The target, an aminotransferase from Bacteroidota, had this sequence: MKIESTSANGNFEIKNNGKKLLELIYSNWFASNAQTSFNSINIEIKPKSIWQNKFDILKNGINKGDISFNWKGNVIIKLENENKVQNQYLLKAIGFWKLGFELIDEKENKILFLKPNFNWKKVNYNYEVELNDQEENKELIELLIYSGFGANLYMTMMMAG

The starting design, a minibinder of 91 residues, had this one: GRVVTLEEALFEMKRAFRYMRVAARLIMKRYPDISEEELERAAREELEELREEFRGLEYESEEDRRRVLEEFDEAAREFLEYVRRLWRESR

Modelled complex:
Amino acid sequence: MKIESTSANGNFEIKNNGKKLLELIYSNWFASNAQTSFNSINIEIKPKSIWQNKFDILKNGINKGDISFNWKGNVIIKLENENKVQNQYLLKAIGFWKLGFELIDEKENKILFLKPNFNWKKVNYNYEVELNDQEENKELIELLIYSGFGANLYMTMMMAG
Amino acid sequence: GRVVTLEEALFEMKRAFRYMRVAARLIMKRYPDISEEELERAAREELEELREEFRGLEYESEEDRRRVLEEFDEAAREFLEYVRRLWRESR
């Protein structure tokens, strides 16, 4: 499974064995407003702050979570599940010689890992996805949407500095 | 919460301000009509939040905490001057 950049604006596709599952599209580079359609649900990630460090997650126009970038470099993802219970995930940039992103839950279980590589044609990043879980499912693919968004957000802040 | 050294806190602070300068440049592009007053107010609010994060860390000594906050206040003044320059140059 891979996250592949489709533009310098940060647009990306999630692919499994070469098959496109979805594409996340930013409204423009500087707005950081992004949207996709997955499993017949419209998902929109909208900024809450002019600092573009806090975002709402809207599913079919209804707020179902948020993503925040802590200035110390952590990305926090909060999602409401089917039972209206909020789950929290942490996307951590890790590695000294090879940068990567590890998604962990509140119990510190490792969910997935993103291994970045630079796409010189799109002037942006691709990610190879390593799943700690054996099965790909709809919840895991949704977490990849937010993890890819968070990794790109981190890279934007790191690269421009 | 792990206890942080002075050197670790100062490194994290330098990195945080680098990220905030990036964000400030993006704000100028996204909100070209923002007033200087609005921009400066938003910057001061964000700085206050960040300052409390650094104040709330567990340091090896209270002297280290005081030193970090002194360095923070200097970096914050420099950041506000940077923000004001960005605003003027975008006119």

The site centered on two target loop tryptophans, W51 and W71, along with I50, F69 and the helical M157 and M158. The binder's first helix lay across these residues, its second added packing and polar bonds, and its third reached the target's W51. All structures and effects on binding described here were computed by a prediction model, not measured in a laboratory.

The first design combined Y19L and K29I in the binder's first helix, and predicted affinity was essentially unchanged. Leucine kept the tyrosine's contacts with target F69, W71 and M158 but lost M157, while isoleucine rested against target F30 as lysine had. An aromatic ring therefore seemed dispensable at position 19. Neither mutation was kept.

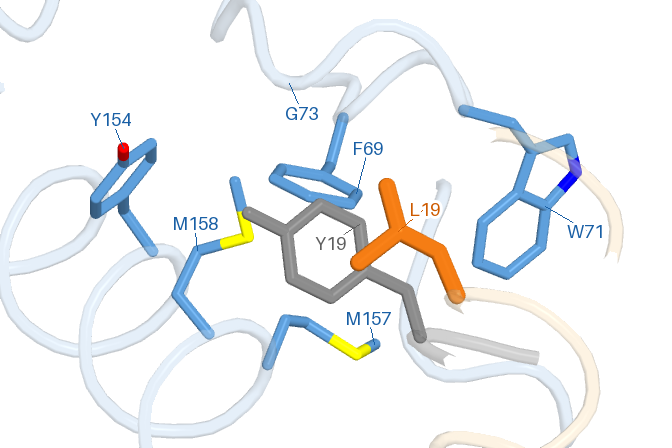
Y19L is shown with the old side chain in gray, the new one in orange, and target residues including F69, W71, M157 and M158 in blue. Throughout, dashed lines are the polar contacts of just the one model drawn; the discussion ignores those that don't recur across predictions.

With Y19K and A23W, computed binding went down sharply. Binder Y19 had occupied a hydrophobic patch and A23 had sat against both target tryptophans, but the variant could not be placed reliably. Burying a charge or crowding the tryptophans could each explain the loss, and the pair was discarded.

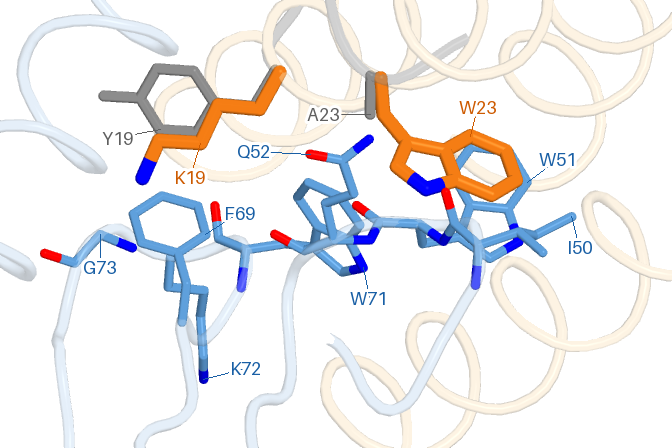
Y19K and A23W are overlaid on the earlier pose, near target W51, F69 and W71.

Pairing A23Y with A43M was predicted to destabilize the complex severely. These alanines, on the binder's first and second helices, had both touched target W51, and no dependable binding arrangement emerged without them. There was probably too little room for at least one of the larger side chains.

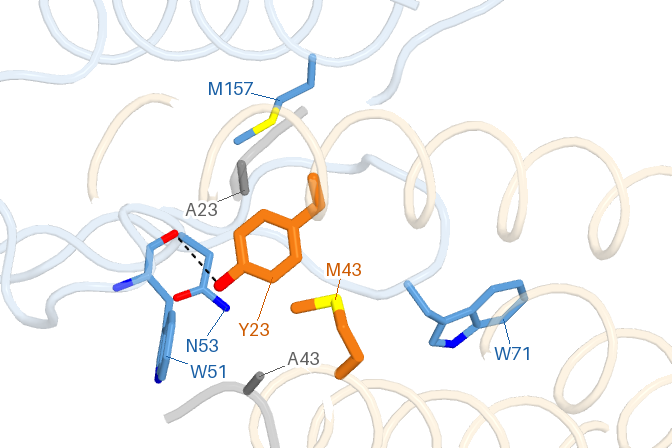
A23Y and A43M appear with target W51, N53, W71 and M157.

A42F, in the second helix, had a strongly negative predicted effect. The alanine had nestled against target I50 while its backbone hydrogen-bonded to target W51. With phenylalanine the binder's placement became uncertain, suggesting that so close an approach could not accommodate a ring.

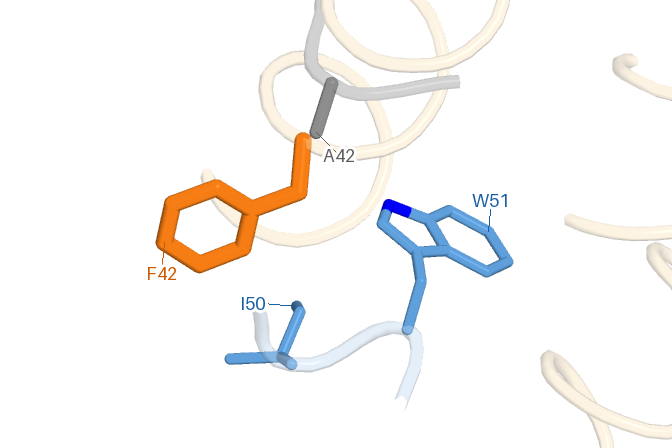
A42F is shown beside target I50 and W51.

V3I, in the loop at the binder's N-terminus, left computed binding about level. Neither valine nor isoleucine made lasting contact with the target. Binder R18 and R25 lost their contacts with target G161 and A160, at no apparent cost. The starting sequence remained the best design so far.

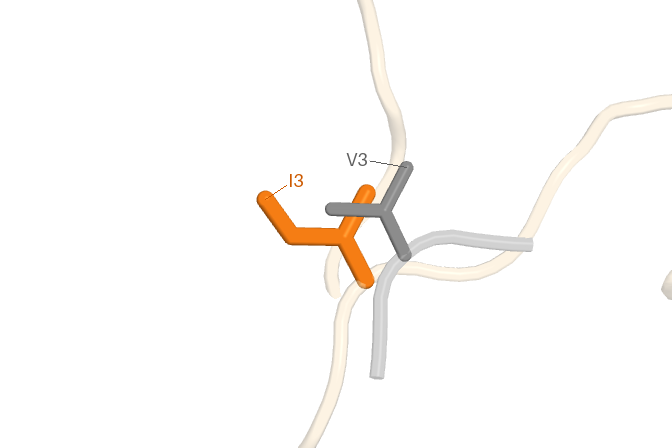
V3I is shown with no target residue near enough to draw.

Predicted affinity was far lower for the design carrying A24I and I27R. In the first helix, A24 had touched target W51 and I27 had covered target I50 and W51, whereas the variant had no trustworthy docked position. Added bulk at 24 or a charge at 27 may have spoiled this nonpolar fit, though the two were not tested separately.

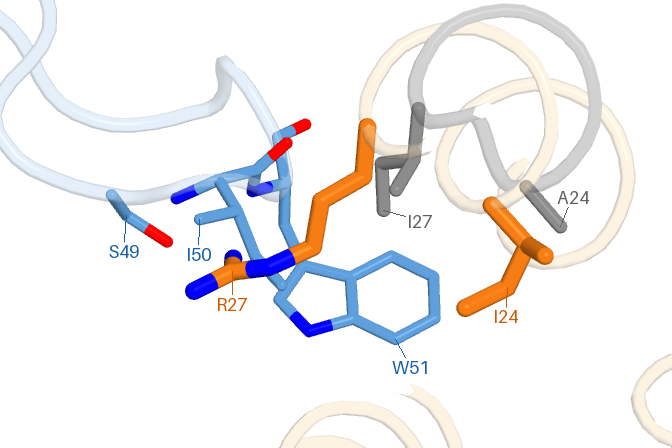
A24I and I27R are overlaid on the earlier pose, beside target S49, I50 and W51.

Together, V22I and A42S were expected to enhance affinity. In the first helix, isoleucine retained valine's contacts with target M157 and A160 and also reached G161. In the second, serine gave up alanine's packing against target I50 and hydrogen-bonded to W51, previously a partner of the backbone there. Either the longer hydrophobic group or the small hydroxyl could have supplied the gain. Both mutations were carried forward in the new best design so far.

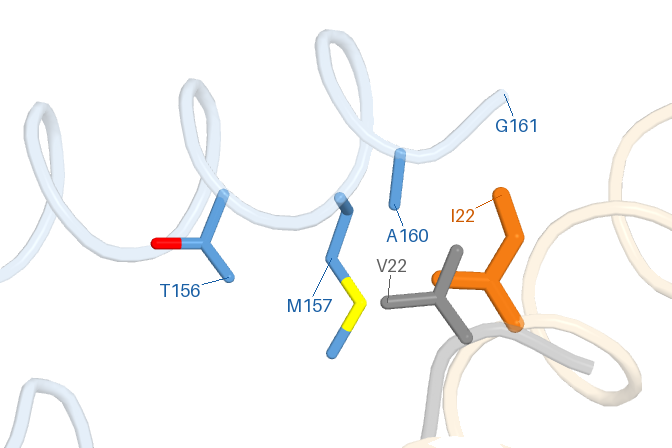
V22I appears with target T156, M157, A160 and G161.

On that background, L26H lowered predicted affinity. This first-helix leucine had leaned on target Q52, while histidine found no steady partner. The more polar ring apparently could not replace the aliphatic packing, and leucine stayed.

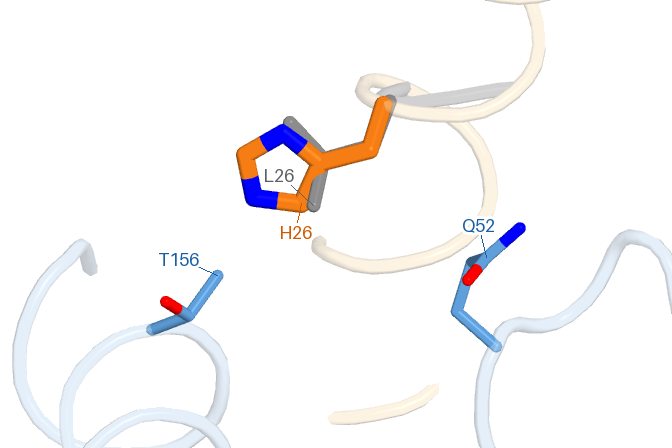
L26H is shown near target Q52 and T156.

The predicted effect of R15Q with A16L, both in the first helix, was neutral. Arginine's hydrogen bond to the backbone of target K72 gave way to a glancing contact between glutamine and target M158, and leucine lost alanine's contact with target W71. Binder Y19, M20 and A23 also left W71, but binder V4 and E12 met it, and E8 formed a salt bridge with target K72. The gains may have offset the losses, and the mutations were not retained.

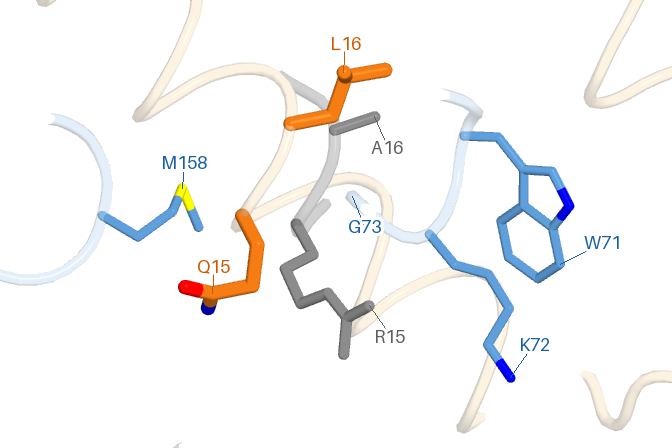
R15Q and A16L appear with target W71, K72, G73 and M158.

Computed binding dropped steeply with E12M and R30H, at opposite ends of the first helix. Methionine packed against target K72, which glutamate had only grazed. Histidine settled on target F30, where arginine had brushed W29, F30, A31 and Q52, and binder A23 lost contact with target W71. Removing a negative charge near a lysine may have mattered, but the contacts did not clearly explain so large a loss.

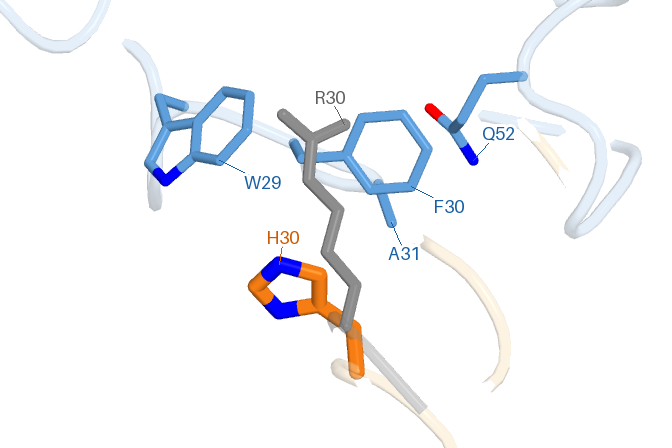
R30H is shown with target W29, F30, A31 and Q52.

E46V, in the second helix, was expected to reduce affinity greatly. Glutamate had packed against target W51, hydrogen-bonded to N53 and W71, and formed a salt bridge with K54. Valine touched both tryptophans but could make none of those polar bonds. Hydrophobic contact was evidently a poor substitute for a well-partnered carboxylate.

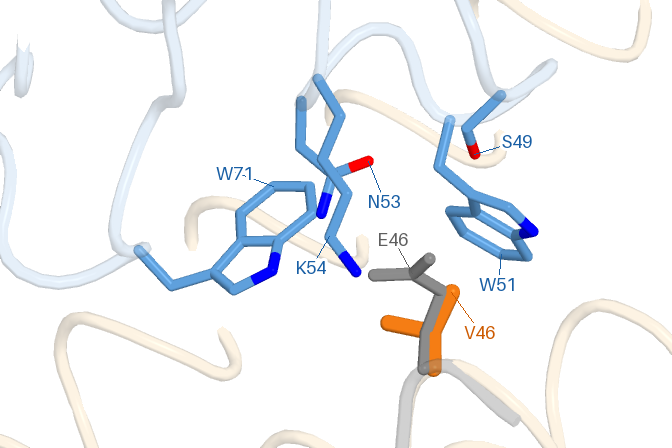
E46V appears among target W51, N53, K54 and W71.

For F79Y, in the third helix, the predicted effect was strongly negative. Both rings lay against target W51, so the contacts offered no explanation. One possibility was that the added hydroxyl sat in a nonpolar space without a hydrogen-bond partner. The best design so far still carried only V22I and A42S.

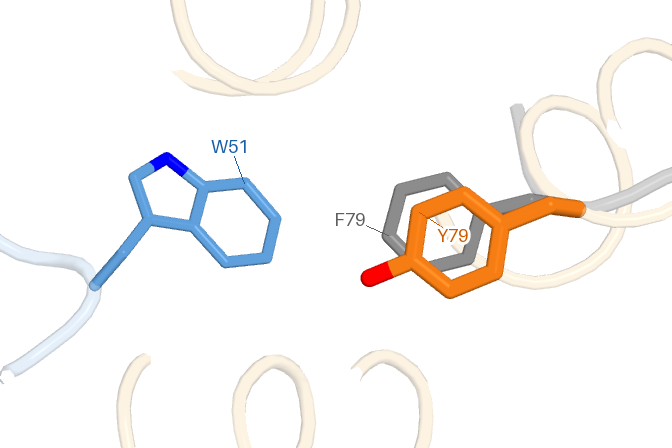
F79Y is shown beside target W51.

With Y19I, computed binding went up. Tyrosine had contacted target F69, W71 and M157, and isoleucine kept the latter two while exchanging F69 for M158. Binder R15 and R18 also gained packing against target M158 and G161. The compact, β-branched side chain may have seated the helix better. Leucine had brought no such gain, although it was tried alongside K29I and on a different background. Y19I was carried forward.

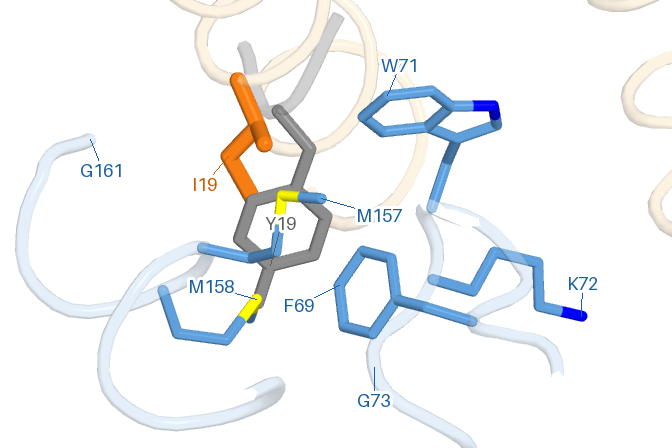
Y19I appears with target residues including F69, W71, M157 and M158.

I22W was predicted to stabilize the complex. In the best design so far, isoleucine had reached only target A160 and G161, whereas tryptophan also spanned F30, T156 and M157. Nearby, binder I19 gained target F69, L26 gained target F30, and R15 hydrogen-bonded to the backbone of target K72. The broad indole probably covered a surface that valine and isoleucine had left partly open. This mutation was kept as well.

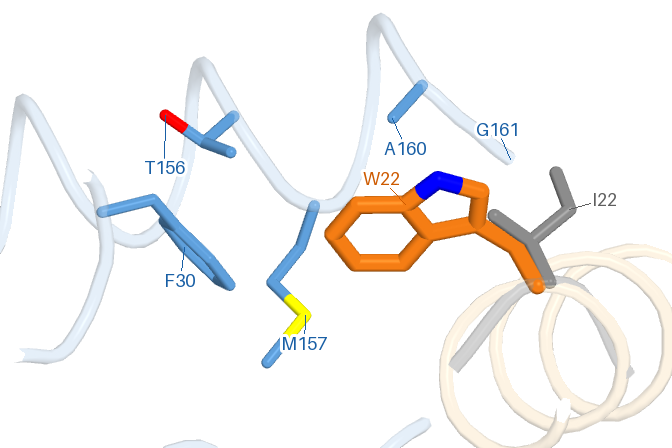
I22W is shown with target F30, T156, M157, A160 and G161.

L50F, in the second helix, gave a much lower predicted affinity. Phenylalanine preserved leucine's contact with target W71 and added K72. However, binder I19 lost target F69, and binder R30 traded its hydrogen bonds to the backbone of target W29 and F30 for packing against W29. The larger ring may have shifted the binder enough to disturb distant contacts, and it was not adopted.

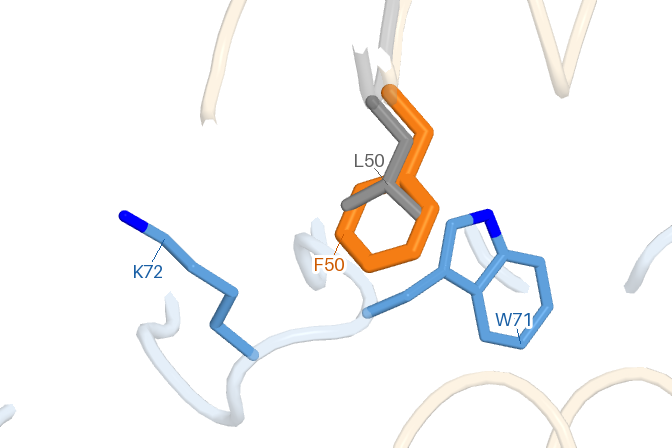
L50F appears beside target W71 and K72.

The best design overall carried Y19I, V22W and A42S, and its predicted affinity was far higher than that of the start, with a confidently modelled interface. Its sequence was: GRVVTLEEALFEMKRAFRIMRWAARLIMKRYPDISEEELERSAREELEELREEFRGLEYESEEDRRRVLEEFDEAAREFLEYVRRLWRESR

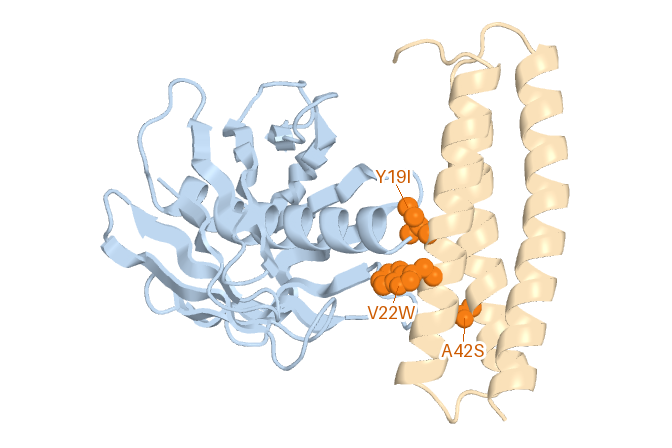
The final complex is shown with the target in pale blue, the binder in pale orange, and side chains that differ from the start as orange spheres.

For this target, the predictions favored a close, largely nonpolar fit around W51 and W71, supplied by binder A23, A24, I27, A43, L50 and F79. They preferred isoleucine at binder position 19, against target F69, W71, M157 and M158, and tryptophan at 22, bridging target F30 and the stretch from T156 to G161, with leucine nearby at 26. Position 42 suited a small residue such as serine, and position 46 called for glutamate, bonded to target N53, K54 and W71.

The clearest changes to avoid in the binder were phenylalanine at 42 or 50, tyrosine at 79, histidine at 26 and loss of the carboxylate at 46. Paired mutations argued less directly against bulk at 23, 24 and 43, positive charge at 19 and 27, and replacing E12 and R30 together. A large new ring improved computed binding at position 22, while the positions around the target's tryptophans appeared to have little room to spare.